Engineer: What is the target, and where is the site?

Analyst: It is large ribosomal subunit protein uL10 from Cupriavidus metallidurans. The site is largely helical, with neighbouring strands and loops contributing. The structures and binding effects, however plausible, are computed and not measured.

Engineer: The target sequence is: MPLNIEDKKAVVAEVSAQVAKAQTIVVAEYRGITVGDLTKLRATARTQGVYLRVLKNTLARRAVEGTPFAGLAEQMTGPLIYGISEDAVSSAKVLNDFAKTNDKLVLRAGSYNGNVLDAGAVKALASIPSRDELIAQLLGVMQAPVSGFARLLAAVAAKKAEGAPAEAEAPAA

The starting minibinder, 65 residues long, is: GHNEEEKRRLIRLIFRLYEQLIDTVIEAPSPNISDRERERLEREAERIISLMSIGIAELHAVQNQ

The predicted pose of the binder on its target:
């Protein structure tokens, strides 16, 4: 059934709530994606904290109106799927990784903190680890066992000997 | 005490560098910049990654004092 006015208002309100807390929105064209592949994409998005939604472009435009993401509205033509995330890179990573293996989804554009991104910039953004991945890396370092710590110290000492002469001594002082 | 303050300072620095890395990486593919400016941005991204790596190594060293 087509959406009535109350259902359309509810969709816009839901999407606007996601947009209000978002750092990044990514938009991709989709054509003929199988139900099985779309189910996989939705499962990945859920795991990565990405709000993933196929939206009528008129509703998406209304949801970003008056926000820093308003500049993205000019890109909202044709059949699109939207990835919205609080994390700076997660929506880009989810959609880009899927597009690498499925030619039915093609990156169109994105917006990071109101900066409109073309497909190349979205792809570049997708190459950066997510905030949670960085946090996990930092926690691993802070909880490393003693033997792993010894190897890290040896690597740091070797790098200081190669990469920087013993702190060029300041001539003053 | 002092080790906890130093760890918090390093963590804040690492995340500040992370934000700078994102800004640098998204600008580099822009078609509106010169090849020379793109190369400068790419070198800047490499410097930021190196500084983050150093910061992570320093964080590990402070953790074990």
């Amino acid at each position: 059934m087509p959406l009535n006015i109350e259902d359309k208002k509810a969709v816009v309100a839901e999407v606007s709530a996601q947009v209000a807390k978002a750092q990044t929105i990514v938009v991709a064209e989709y054509r003929g994606i199988t139900v099985g592949d779309l189910t996989k994409l939705r499962a990945t998005a859920r795991t990565q904290g990405v709000y993933l939604r196929v939206l009528k472009n008129t509703l998406a435009r209304r949801a970003v109106e008056g926000t820093p993401f308003a500049g993205l509205a000019e890109q909202m033509t044709g059949p699109l799927i939207y990835g919205i995330s609080e994390d700076a890179v997660s929506s880009a990573k989810v959609l880009n990784d899927f597009a690498k293996t499925n030619d039915k989804l093609v990156l169109r554009a994105g917006s990071y903190n109101g900066n409109v991104l073309d497909a190349g910039a979205v792809k570049a953004l997708a190459s950066i680890p997510s905030r949670d991945e960085l946090i996990a890396q930092l926690l691993g370092v802070m909880q490393a066992p003693v033997s792993g710590f010894a190897r890290l110290l040896a690597a740091v000492a070797a790098k200081k000997a190669e990469g920087a002469p013993a702190e060029a001594e300041a001539p003053a002082a | 005490g002092h080790n906890e303050e130093e760890k918090r300072r390093l963590i804040r620095l690492i995340f500040r560098l992370y934000e700078q890395l994102i800004d640098t990486v998204i600008e580099a593919p822009s078609p509106n910049i010169s090849d020379r400016e793109r190369e400068r941005l790419e070198r800047e991204a490499e410097r930021i990654i190196s500084l983050m790596s150093i910061g992570i190594a320093e964080l590990h060293a402070v953790q074990n004092q």

What does mutating binder Glu19 to Tyr do?

Analyst: Predicted affinity rises slightly, and this becomes the working design. The start has no reliable placement, whereas Tyr19, in helix 1, grazes target Gln23, Tyr112 and Arg131. Such light contacts explain little.

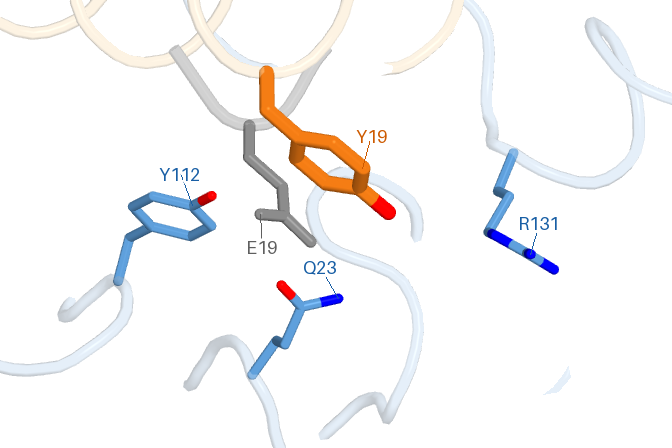
Binder Glu19 to Tyr, with the old side chain gray, the new one orange, and target Gln23, Tyr112 and Arg131 blue. These views use one predicted model apiece and draw its polar contacts as dashes; only those that persist from model to model count as bonds in the text.

Engineer: And Pro31 to Glu, in the binder's loop?

Analyst: Predicted affinity holds level, so Pro31 stays. Proline brushes target Asp118. In a shifted pose, glutamate makes a backbone hydrogen bond to it but brings like charges together, effects that may cancel.

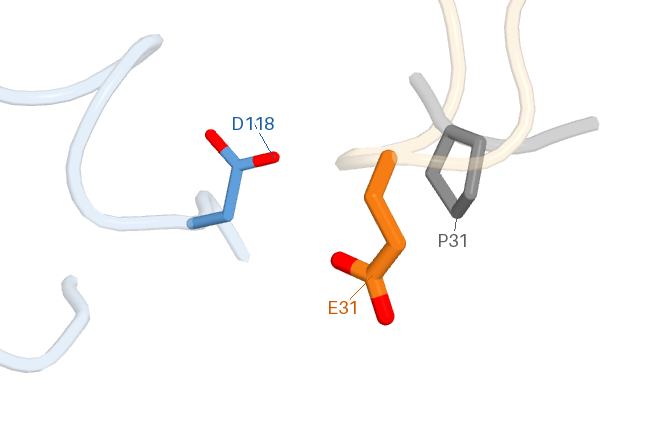
Pro31 to Glu beside target Asp118, with the old binder overlaid on the new pose.

Engineer: What about Leu51 to Phe, in helix 2?

Analyst: The modelled interaction is about as strong, and Leu51 remains. Leucine has no steady partner, while phenylalanine lies against the target's tail, including Pro165 and Pro171. The binder shifts, and its Arg9 forms a salt bridge with target Glu167. That tail may be too flexible to offer much.

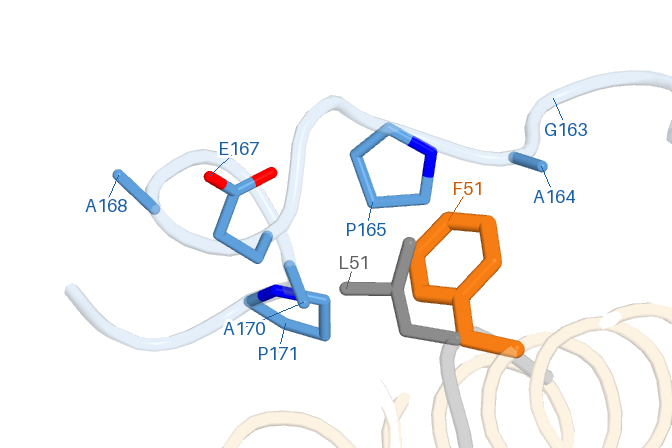
Leu51 to Phe with target tail residues including Pro165, Glu167 and Pro171.

Engineer: How does Tyr18 to Asp fare, in helix 1?

Analyst: Predicted affinity falls, so Tyr18 is kept. Tyrosine rests on target Ile128 and Leu134 and hydrogen-bonds to the backbone of Pro129 and Arg131. With aspartate the pose becomes uncertain, probably because a short, charged side chain cannot do both jobs.

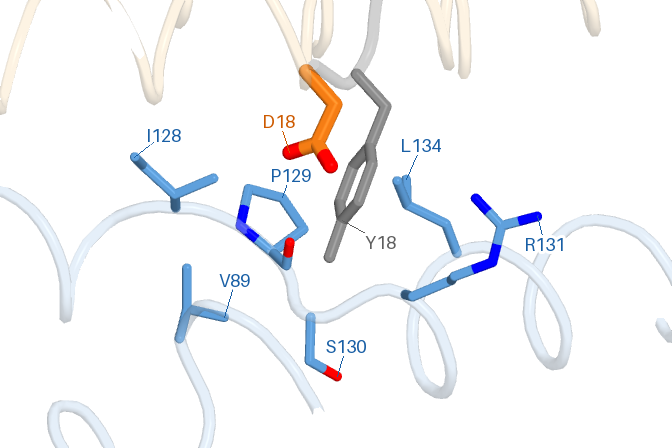
Tyr18 to Asp among target residues including Ile128, Pro129, Arg131 and Leu134.

Engineer: And Leu41 to Ala, in helix 2?

Analyst: Predicted affinity hardly moves, and the mutation is dropped. Neither side chain holds a target contact. The pose shifts and adds contacts elsewhere, such as binder Leu59 on target Val141, without evident benefit.

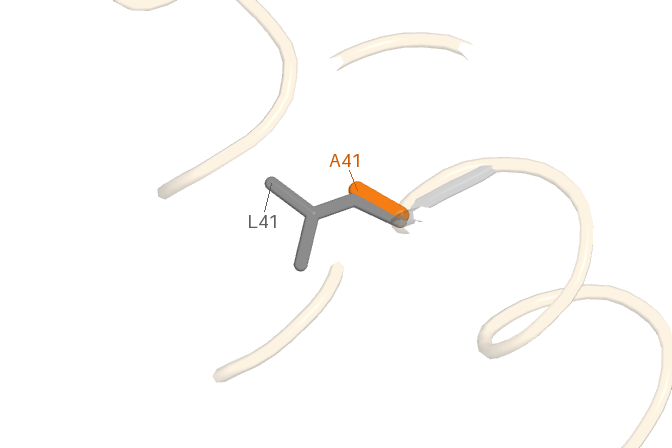
Leu41 to Ala, with the old binder overlaid on the new pose and no target residue nearby.

Engineer: What about Leu59 to Tyr with Gln63 to Met, both in helix 2?

Analyst: The modelled interaction gets much stronger, and both enter the working design. The old residues lean on target Met142. In the new pose, Tyr59 sits against target Leu138, Met63 skims it, and binder His60 hydrogen-bonds to the backbone of target Gln137. An aromatic ring covering leucine plausibly helps, but this round isolates neither mutation.

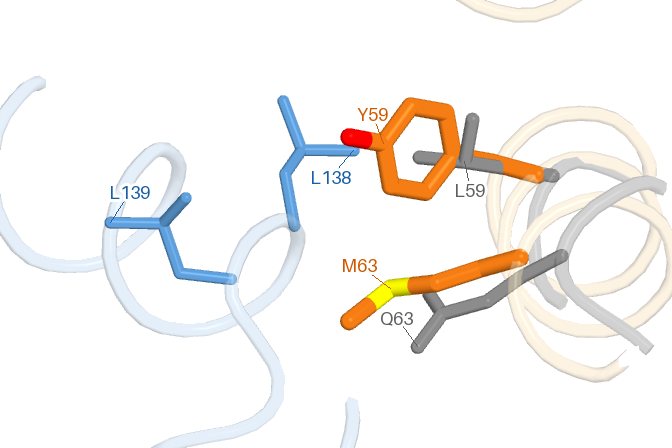
Leu59 to Tyr and Gln63 to Met near target Leu138 and Leu139, with the old binder overlaid on the new pose.

Engineer: And Ile49 to Val, in the same helix?

Analyst: Predicted affinity is essentially unchanged, so Ile49 stays. Isoleucine meets target Phe149, Leu152 and Leu153, while the smaller valine keeps only Phe149. New contacts, including binder His60 on target Leu138, may compensate.

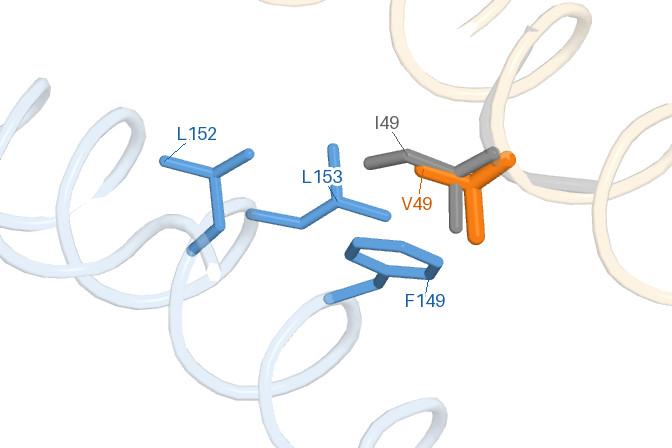
Ile49 to Val with target Phe149, Leu152 and Leu153.

Engineer: What comes of Ile11 to Leu with Ile22 to Leu, in helix 1?

Analyst: Predicted affinity decreases sharply, and both are discarded. Position 11 goes from no steady contact to grazing target Leu138, while position 22 still meets target Tyr112 and Ile128. Elsewhere, some contacts form and others break. Leucine's different branching may fit less well, but the contacts neither explain the loss nor assign it to one mutation.

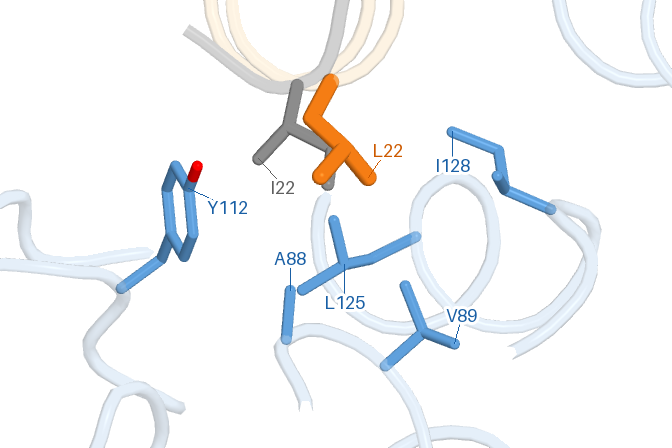
Ile22 to Leu among target Ala88, Val89, Tyr112, Leu125 and Ile128.

Engineer: And Tyr19 to Glu, restoring the binder's original residue?

Analyst: There is little change in predicted affinity, and Tyr19 remains. Glutamate loses the faint contacts with target Tyr112 and Arg131, suggesting that tyrosine matters little in this working design.

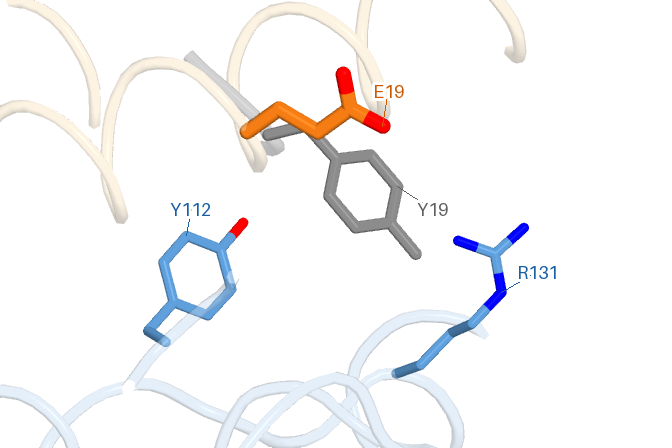
Tyr19 to Glu beside target Tyr112 and Arg131.

Engineer: How does binder Tyr18 to Val fare?

Analyst: The modelled interaction gets much weaker, so Tyr18 stays. Tyrosine's packing on target Ile128, Pro129 and Leu134 and its backbone hydrogen bonds give way to an unreliable pose. Since aspartate also loses, the position probably needs tyrosine's reach, ring and hydroxyl, beyond simple hydrophobicity.

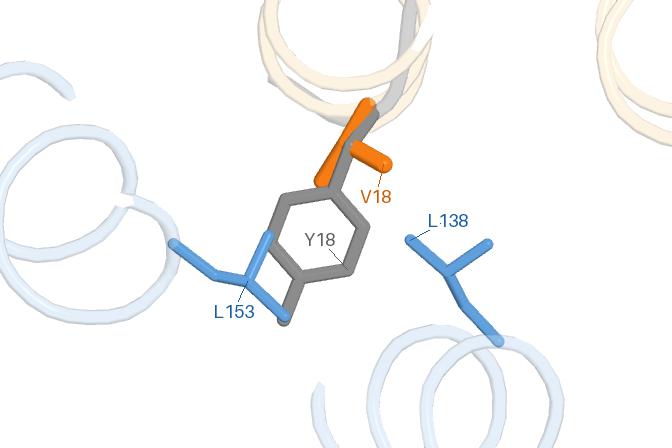
Tyr18 to Val with target Leu138 and Leu153, the old binder overlaid on the new pose.

Engineer: What about Leu21 to Arg, in helix 1?

Analyst: Predicted affinity increases, and Arg21 is carried forward. Leucine contacts target Phe149 and Leu152, whereas arginine, in a shifted pose, lies against Ile128. Binder Ile22 also gains target Val89 and Leu125. Arginine's long stem may supply packing while its charged tip stays solvated.

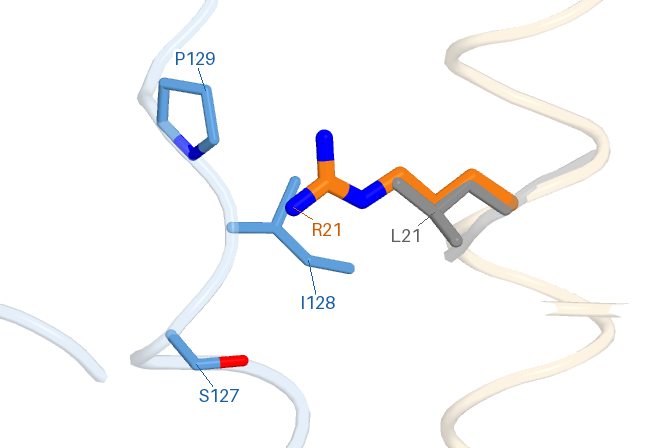
Leu21 to Arg near target Ser127, Ile128 and Pro129, with the old binder overlaid on the new pose.

Engineer: And Val25 to Ile in helix 1, with Ile56 to Ser in helix 2?

Analyst: Predicted affinity falls steeply, and neither is kept. Val25 sits on target Ala124 and Ile128, and Ile56 on target Gln137 and Leu138, but the mutant cannot be placed reliably. Crowding at 25 or lost hydrophobic surface at 56 could be responsible.

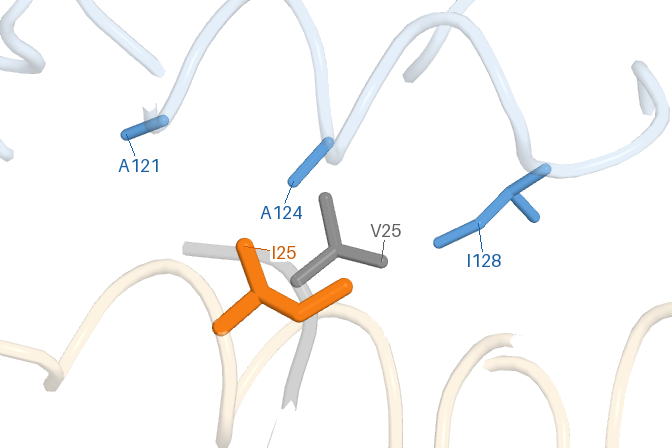
Val25 to Ile near target Ala121, Ala124 and Ile128, with the old binder overlaid on the new pose.

Engineer: What does Arg8 to Glu do, in helix 1?

Analyst: It leaves predicted affinity about the same, so Arg8 remains. Neither residue steadily touches the target, which may explain why reversing the charge is tolerated, although the pose moves.

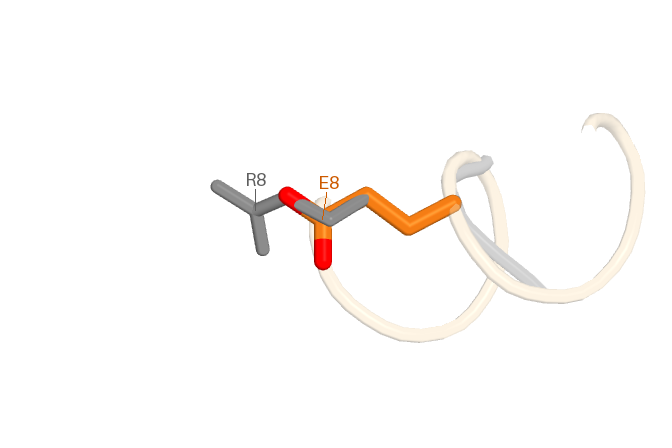
Arg8 to Glu, with the old binder overlaid on the new pose and no target residue nearby.

Engineer: And Gly55 to Ala, in helix 2?

Analyst: The modelled interaction gets stronger, and Ala55 joins the working design. The pose shifts, but neither residue has a lasting target contact to explain the gain. Alanine favors helices more than glycine does, so it may steady this one.

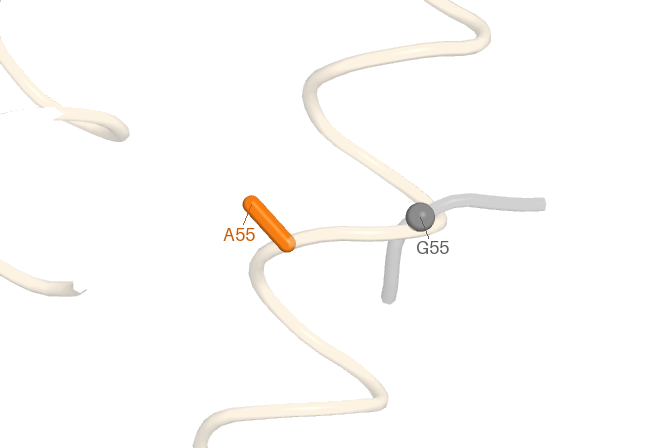
Gly55 to Ala, with no target residue close enough to draw.

Engineer: What about binder Val25 to Leu with Met63 to Phe?

Analyst: Predicted affinity decreases greatly, and both are dropped. Leu25 retains target Ala124 and Ile128, while position 63, previously free, reaches target Met142 and Ala144. The binder moves, and its Pro29, Met52 and Tyr59 lose target Gly120, Leu134 and Leu138, respectively. Either larger side chain might displace it.

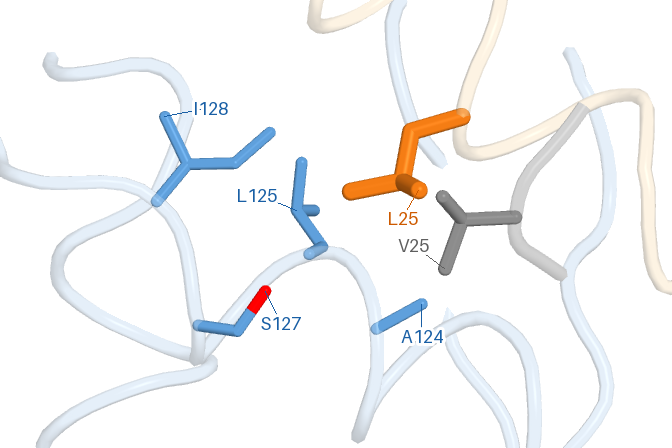
Val25 to Leu with target Ala124, Leu125, Ser127 and Ile128.

Engineer: And Glu58 to Gln, in helix 2?

Analyst: Predicted affinity stays roughly level, and Glu58 is retained. Glutamate has no steady partner. Glutamine brushes the target's terminal Ala173, which binder Ala61 also meets, apparently to little effect.

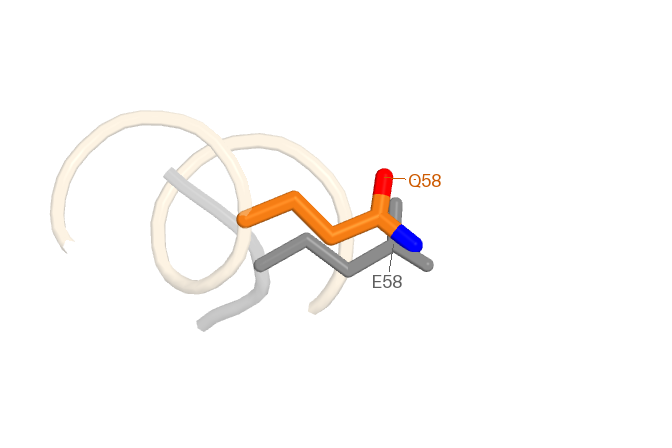
Glu58 to Gln, with no target residue close enough to draw.

Engineer: Which design comes out best overall?

Analyst: The one carrying Tyr19, Arg21, Ala55, Tyr59 and Met63. Its modelled interaction is much stronger than the start's, and its interface is confidently predicted. Its sequence is: GHNEEEKRRLIRLIFRLYYQRIDTVIEAPSPNISDRERERLEREAERIISLMSIAIAEYHAVMNQ

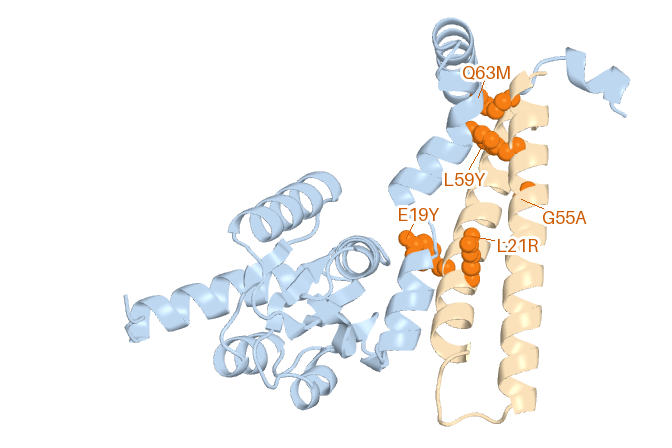
The final complex, with the target pale blue, the binder pale orange and side chains that differ from the start as orange spheres.

Engineer: What does this target want from a binder?

Analyst: The predictions favor a mostly hydrophobic face across two helices. In helix 1, Tyr18 has the clearest support, covering target Ile128, Pro129 and Leu134 while hydrogen-bonding to the backbone. Binder Ile14 and Phe15 add nonpolar cover for target Leu134, and the long Arg21 meets target Ile128. The binder's branched Ile22, Val25 and Ile26 fit the target patch around Tyr112, Ala124 and Leu125, and its loop Pro29 rests on target Gly120 and Ala121.

In helix 2, the predictions favor sizeable hydrophobic side chains, with Met52 on target Leu134 and both Ile56 and Tyr59 on target Leu138. Binder His60 hydrogen-bonds to the target backbone, and alanine is preferred to glycine at 55.

They argue against short side chains at binder position 18. Leucine at 11 and 22, larger residues at 25, serine at 56 and phenylalanine at 63 also warrant caution, though these lose only as members of pairs and are untested alone. Extra contacts with the target's tail bring no clear predicted gain.